Tuning a minibinder against a DUF982 protein

The target is a DUF982 domain-containing protein from Phyllobacterium zundukense, possibly one domain of it. Its binding site spans a helix, a strand and the loops nearby.

Target sequence: MEDMRFPPVCLKVEGGRPRIVRSVEHAMFVLEHRWPNDHPTREKALQICRYALNGKTGAAAARDALVYAAVNADIYIDLTSVQR

The starting design is a helical minibinder of 94 residues: NLSKEAREKLRKAFDEVVKENPDLVKEMKEAKKNDPKDYKLLAGVFIEEMETVVPPFFSAKFQEAYLKDKSPEEQKIYREILRYLEEQLELLLQ

Co-folded model of the target and the binder:
Amino acid sequence: MEDMRFPPVCLKVEGGRPRIVRSVEHAMFVLEHRWPNDHPTREKALQICRYALNGKTGAAAARDALVYAAVNADIYIDLTSVQR
Amino acid sequence: NLSKEAREKLRKAFDEVVKENPDLVKEMKEAKKNDPKDYKLLAGVFIEEMETVVPPFFSAKFQEAYLKDKSPEEQKIYREILRYLEEQLELLLQ
Repeated sequence: MEDMRFPPVCLKVEGGRPRIVRSVEHAMFVLEHRWPNDHPTREKALQICRYALNGKTGAAAARDALVYAAVNADIYIDLTSVQR
Repeated sequence: NLSKEAREKLRKAFDEVVKENPDLVKEMKEAKKNDPKDYKLLAGVFIEEMETVVPPFFSAKFQEAYLKDKSPEEQKIYREILRYLEEQLELLLQ
């Protein structure tokens, strides 16, 4: 695990435990191999992850793109806003 | 340093990740031989997939280490977990 870590992102998994993503590398793997659709936000997130791995942007930008894609795929779990 | 209970949970998660991710294991085996930099990246992905099975938010001991956010003790526990998993990966990928 390199310097491309970020605060955890929790994703729904159909029929399974929620997935925890904490790095750009893991985000790329999930976007490439475990994503539920081909929505344009998925492709944009992959592009931003590649930029981050090439040093052209930061891990925070990749995290934001992953979250945006996850919201659009309806798999994002926001741990900070879970019911009170 | 890891308790027997922690090792058992980690072993169960390890076996589940292997079973559910044969594509990742195949890529790791290839990279271990041919591309050490790529192997390091893929091994990190494997360890993060284990957090799906043994999520830090659901295990009180594991969550305590992660929720304290980079404490010296949390870092030590995390390093011990990584060392254990690297040993298991060495055995798996031979």

Every structure and every effect on binding here is a computational prediction, not a measurement. Each variant is made from the running best, initially the starting design, and compared with it. Residues belong to the binder unless marked as the target's.

In helix 3, Leu41 rests against target Glu25, while Glu48 hydrogen-bonds to target Ser23, His26 and the Arg22 backbone. Would Leu41Asn + Glu48Met cost some binding? Yes, binding is predicted to weaken, and the binder cannot be placed reliably. Methionine cannot keep glutamate's hydrogen bonds, which may matter, but either substitution could be responsible.

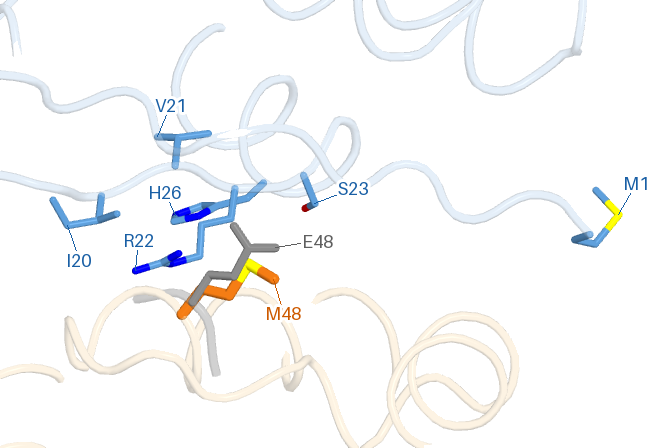
Glu48Met, with the old side chain in gray, the new one in orange and target residues, including Arg22, Ser23 and His26, in blue. These views use one predicted model apiece and draw its polar contacts as dashes; a bond that most other predictions lack is treated as absent in the text.

One turn beyond Glu48 and its hydrogen bonds, Glu51 forms a salt bridge with target Arg22. Does Glu48Gln + Glu51Pro favour or disfavour binding? The prediction is unfavourable, with no dependable pose. Negative charge is removed beside an arginine, and proline probably distorts helix 3.

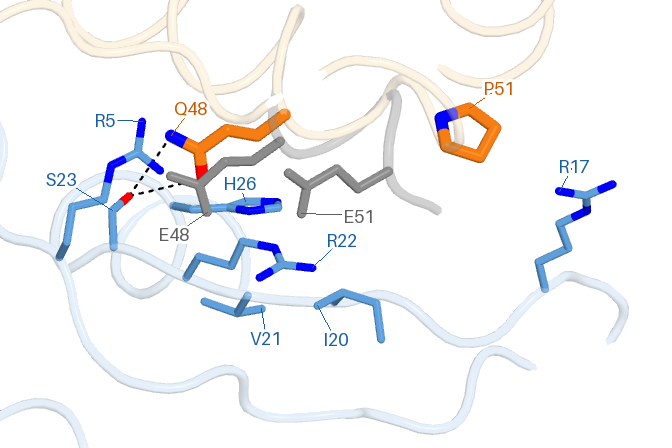
Glu48Gln + Glu51Pro near target Arg22, Ser23 and His26.

Glu27 in helix 2 has no lasting target contact, and Tyr78 in helix 5 only grazes target Arg5. Does Glu27Phe + Tyr78His strengthen binding? Yes, predicted binding improves, and both substitutions enter the running best. The pose shifts, Phe27 lies against target Phe29 and His33, and Glu48 gains a salt bridge to target Arg5. His78 makes no consistent contact, so aromatic packing is a plausible cause, though not an isolated one.

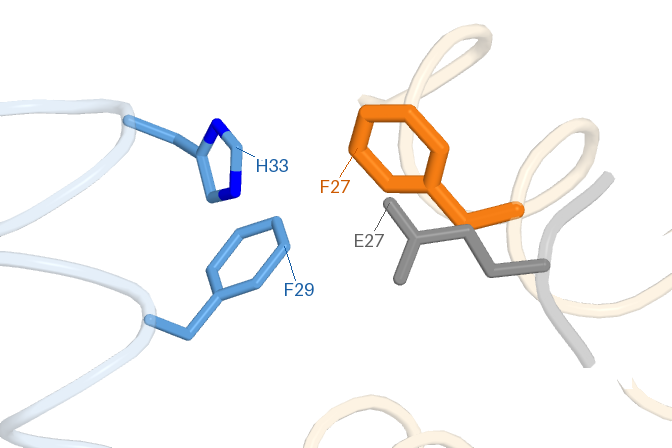
Glu27Phe beside target Phe29 and His33.

Leu24 in helix 2 touches target Phe29. Thr52 in helix 3 meets target Arg17, Arg19 and the Ile20 backbone, while Tyr66 in helix 4 now lacks a regular partner. Is Leu24Trp + Thr52Asp + Tyr66Glu an improvement? No, it is a predicted regression. In a shifted pose, Trp24 still meets target Phe29, Glu66 stays unengaged, and Asp52 pairs with target Arg22. That salt bridge may not repay the lost backbone hydrogen bond.

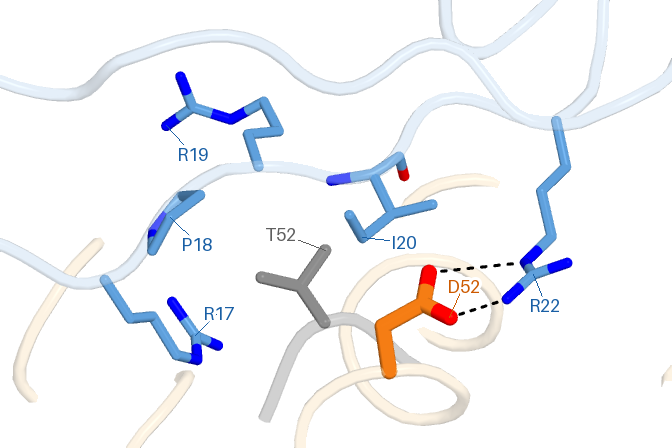
Thr52Asp among target Arg17, Arg19, Ile20 and Arg22.

Glu48 and Glu49 form salt bridges with target Arg5 and Arg19 respectively, and both hydrogen-bond to target His26. Would Glu48Lys + Glu49Arg sacrifice binding? Yes, the computed loss is large, and no trustworthy pose remains. The target's arginines probably repel the new positive charges.

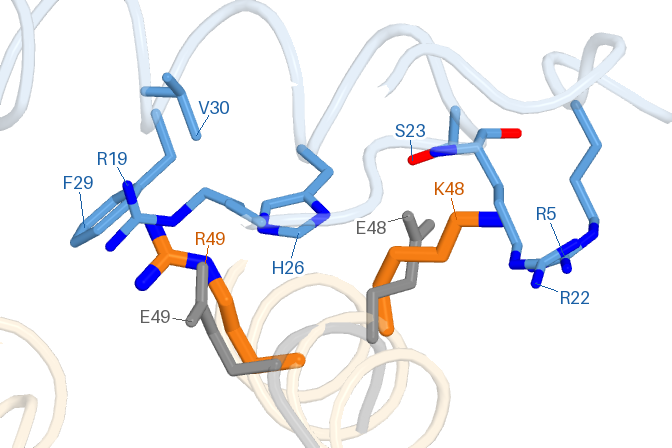
Glu48Lys + Glu49Arg laid onto the earlier pose, with target Arg5, Arg19, Arg22 and His26.

With Glu49 paired to target Arg19 and Glu51 to target Arg22, does Glu49Gln + Glu51Arg help or hinder binding? It greatly hinders modelled binding and leaves the placement uncertain. A likely reason is that glutamine cannot form a salt bridge, while Arg51 brings like charges together.

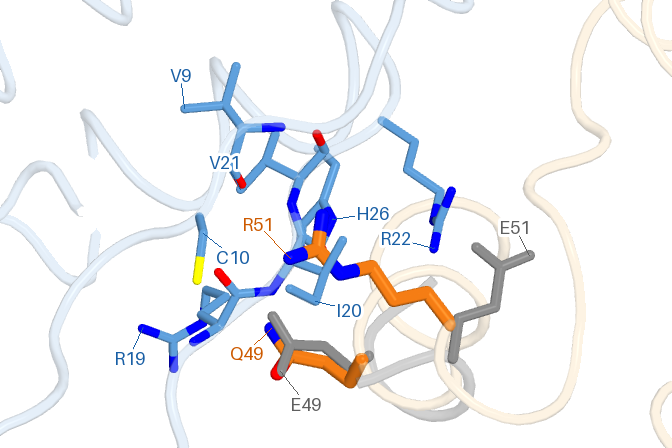
Glu49Gln + Glu51Arg overlaid on the earlier pose, with target Arg19, Arg22 and His26.

Glu16 in helix 1 pairs with target Arg17, as Glu51 does with target Arg22. Does Glu16Arg + Glu51Gln tighten binding? No, predicted binding is essentially unchanged, and the running best stays. The binder shifts, setting Arg16 against target Arg17 despite their like charges, and Gln51 hydrogen-bonds to the target's Ile20 backbone. The old salt bridges seem dispensable here, perhaps because new contacts compensate.

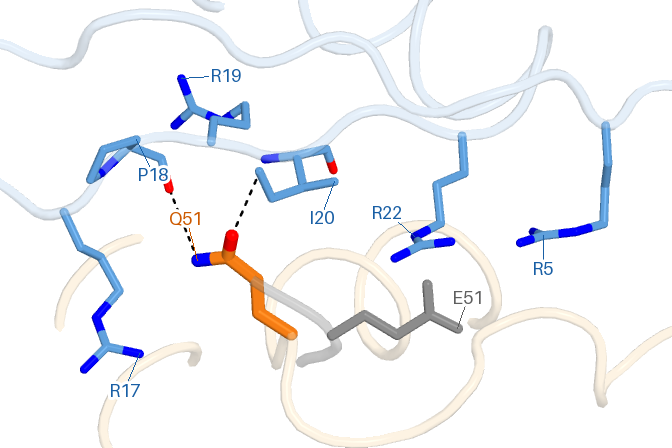
Glu51Gln near target Ile20 and Arg22.

Asn21, in the loop after helix 1, hydrogen-bonds to target Arg34, and Glu49 holds target Arg19 and His26. Is Asn21Asp + Glu49Tyr a step forward? No, predicted binding is far worse, and the pose is unresolved. Aspartate ought to suit a nearby arginine, so suspicion falls on the bulky, uncharged tyrosine.

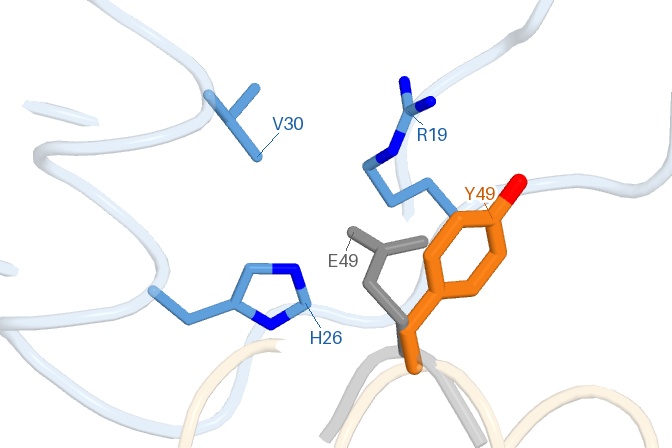
Glu49Tyr with target Arg19, His26 and Val30.

Leu41 still leans on target Glu25, and Glu48 engages target Arg5, Arg22, Ser23 and His26. Would Leu41Arg + Glu48Gly cost binding? No, it gains predicted binding, and both substitutions are carried forward. Arg41 contacts target Glu25 and Leu53, while Gly48 only brushes target Ile20 and His26. A long, positive side chain may suit the acidic neighbour, and glycine may ease crowding, but the contacts do not explain why so many polar bonds can be spared.

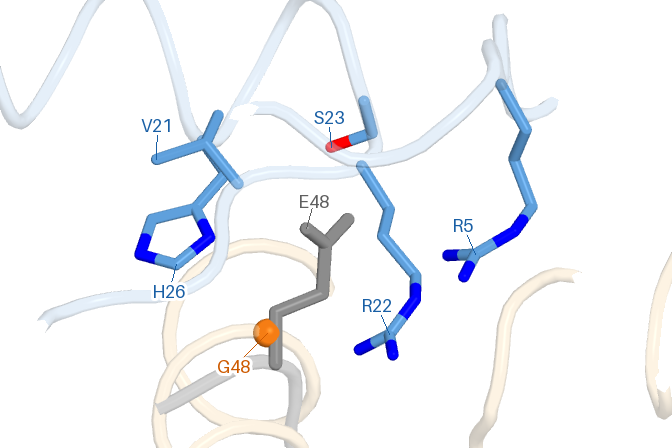
Glu48Gly near target Arg5, Arg22, Ser23 and His26.

Phe27 sits against target Phe29 and His33, while Thr52 touches target Arg17 and bonds to the target's Ile20 backbone. Does Phe27Glu + Thr52Ser favour or disfavour binding? It is predicted to do neither and is not kept. Glu27 hardly reaches target His33, but Ser52 preserves the backbone bond and meets target Arg19, and Glu20 pairs with target Arg17. These gains may offset the lost aromatic packing.

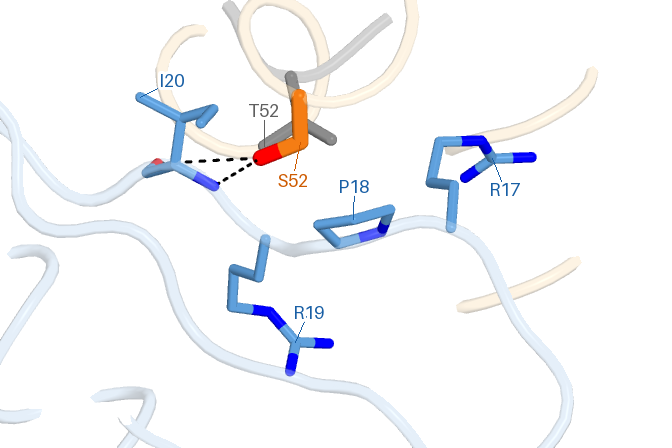
Thr52Ser beside target Arg17, Arg19 and Ile20.

Phe27 has its aromatic partners, Gly48 skims target His26, and loop residue Phe58 makes a backbone hydrogen bond with target Arg22. Does Phe27Arg + Gly48Ala + Phe58Met strengthen binding? No, computed binding weakens. Arg27 hydrogen-bonds to target His33, Ala48 touches target His26, and Met58 meets target Ile20. Lost ring packing or added positive charge could contribute, but no single cause is clear.

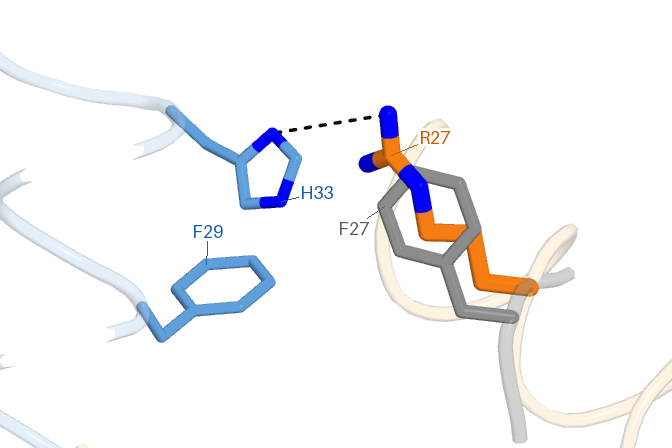
Phe27Arg with target Phe29 and His33.

Asn21 bonds to target Arg34, Leu24 touches target Phe29, and Glu49 holds target Arg19 and His26. Does Asn21Gly + Leu24Phe + Glu49Pro represent an improvement? No, it is a large predicted regression, without a credible pose. Proline removes the carboxylate and may bend helix 3, although the other substitutions could add to the damage.

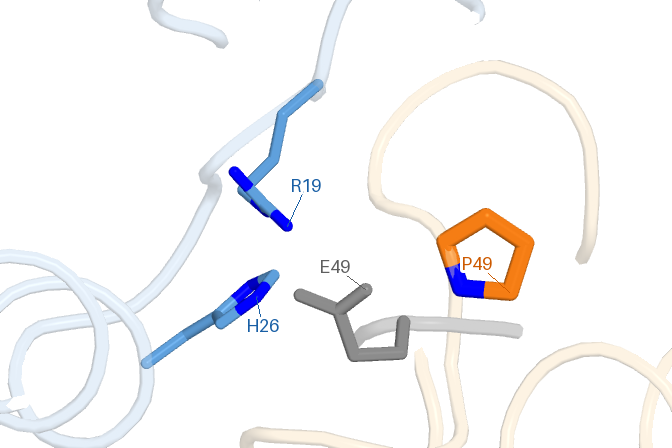
Glu49Pro laid onto the earlier pose, with target Arg19 and His26.

Phe58 has its backbone bond with target Arg22, and Gln63 in helix 4 hydrogen-bonds to target Arg5. Would Phe58Glu + Gln63Glu give up binding? No, modelled binding is retained, though the running best does not change. Glu58 has no stable partner, while Glu63 forms a salt bridge with target Arg22, apparently an even trade.

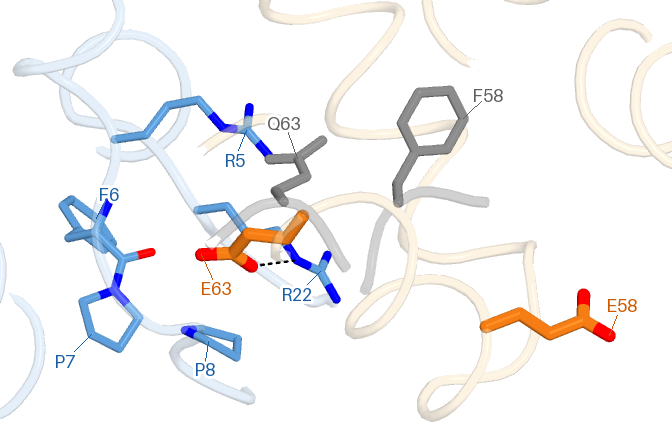
Phe58Glu + Gln63Glu near target Arg5, Pro7, Pro8 and Arg22.

Glu49 reaches target Arg19 and His26, whereas Glu64 in helix 4 has no regular contact. Is Glu49Asp + Glu64Ile favourable or unfavourable? It is unfavourable for predicted binding. Asp49 keeps both the salt bridge and the hydrogen bond, but the pose moves, and Ile64 lightly touches target Pro8 and Arg22. The shorter acid may require a less comfortable fit, though isoleucine could share the blame.

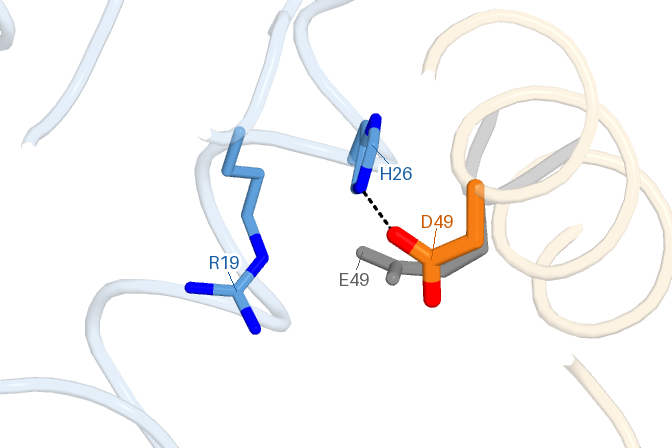
Glu49Asp with target Arg19 and His26.

Val45 in helix 3 nestles among target Glu25, His26 and Phe29. Leu24 shares that phenylalanine, and Asn21 bonds to target Arg34. Does Asn21Ile + Leu24Ile + Val45Thr make binding stronger? No, it is predicted to be far weaker, with no reliable placement. Isoleucine cannot make asparagine's side-chain hydrogen bond, and threonine puts a hydroxyl into a packed patch, so both are plausible causes.

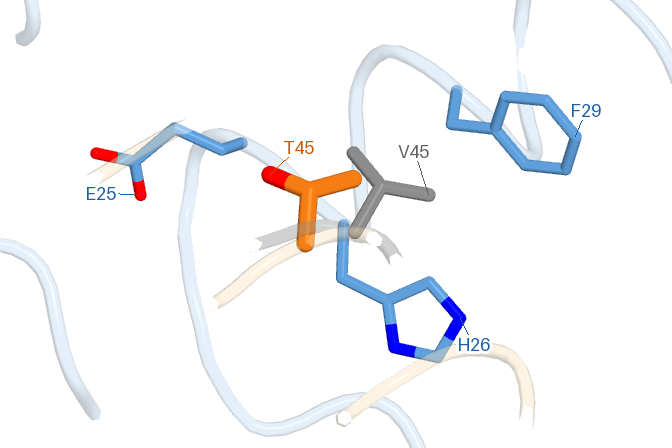
Val45Thr among target Glu25, His26 and Phe29.

Ile47 in helix 3 and Gln88 in helix 5 have no persistent target contacts, while Thr52 meets target Arg17 and the Ile20 backbone. Is Ile47Ala + Thr52Ser + Gln88Arg an improvement? Yes, computed binding improves, and all three join the running best. Ser52 keeps the backbone bond and rests on target Arg19. The pose shifts so that, in helix 5, Glu74 pairs with target Arg5 and touches target Arg22, and His78 hydrogen-bonds to target Arg5. Ser52 also appears in an earlier neutral variant, so the gain may depend on the combination.

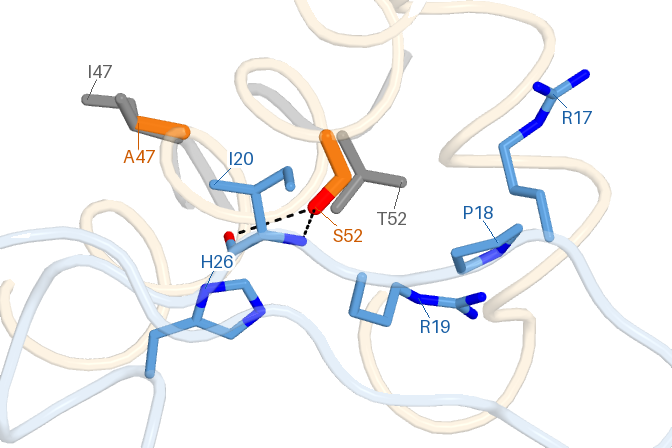
Ile47Ala + Thr52Ser with target Arg17, Arg19, Ile20 and His26.

Ala60 in helix 4 has no fixed partner, while His78 now lies against target Arg5 and bonds to it. Would Ala60Glu + His78Tyr cost binding? Yes, predicted binding falls. Glu60 just reaches target Pro8 and Arg22, Tyr78 disengages, and the shifted pose separates Glu74 from target Arg5 and Arg22. The smaller histidine may help hold helix 5 at the interface.

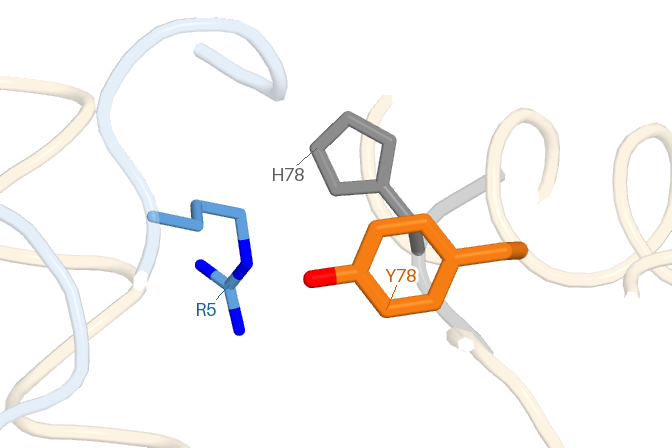
His78Tyr beside target Arg5, with the old binder laid onto the new pose.

The overall best design carries Glu27Phe + Leu41Arg + Ile47Ala + Glu48Gly + Thr52Ser + Tyr78His + Gln88Arg. It has a confidently modelled interface and is predicted to bind far better than the start.

Final sequence: NLSKEAREKLRKAFDEVVKENPDLVKFMKEAKKNDPKDYKRLAGVFAGEMESVVPPFFSAKFQEAYLKDKSPEEQKIHREILRYLEERLELLLQ

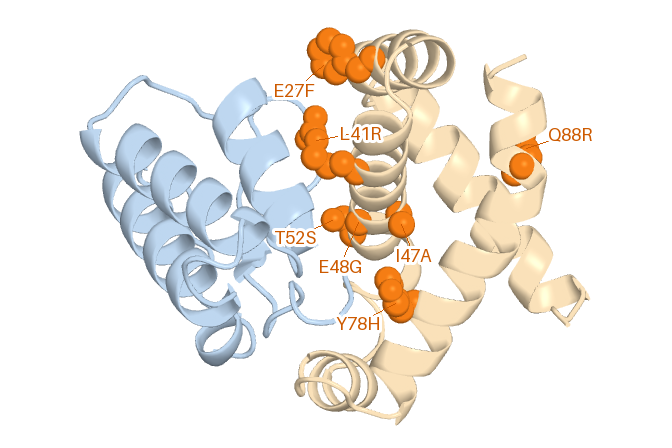
The final complex, with the target in pale blue, the binder in pale orange and side chains that differ from the start as orange spheres.

For this arginine-rich site, the predictions favour well-placed acids and hydrogen-bonding groups. Glu49, facing target Arg19 and His26, appears central: every variant that replaces it fares worse, least so with aspartate, although none changes it alone. Around it, Glu51 and Glu74 pair with target Arg5 and Arg22, His78 bonds to target Arg5, Glu16 meets target Arg17, and Asn21 and Asp23 hold target Arg34. Position 52 suits a small hydroxyl side chain that can reach the target's Ile20 backbone.

Along the target helix, the predictions favour hydrophobic Leu24, Phe27 and Val45 around target Phe29, with Phe27 replaceable in at least one combination. They also favour arginine at 41 together with glycine at 48, so not every well-connected acid is worth keeping. They argue against proline in helix 3, loss of the negative charge at 49, and positive side chains at 48, 49 or 51. With the same caution that substitutions come in groups, they discourage a polar residue at 45, aspartate at 52 and a return to tyrosine at 78.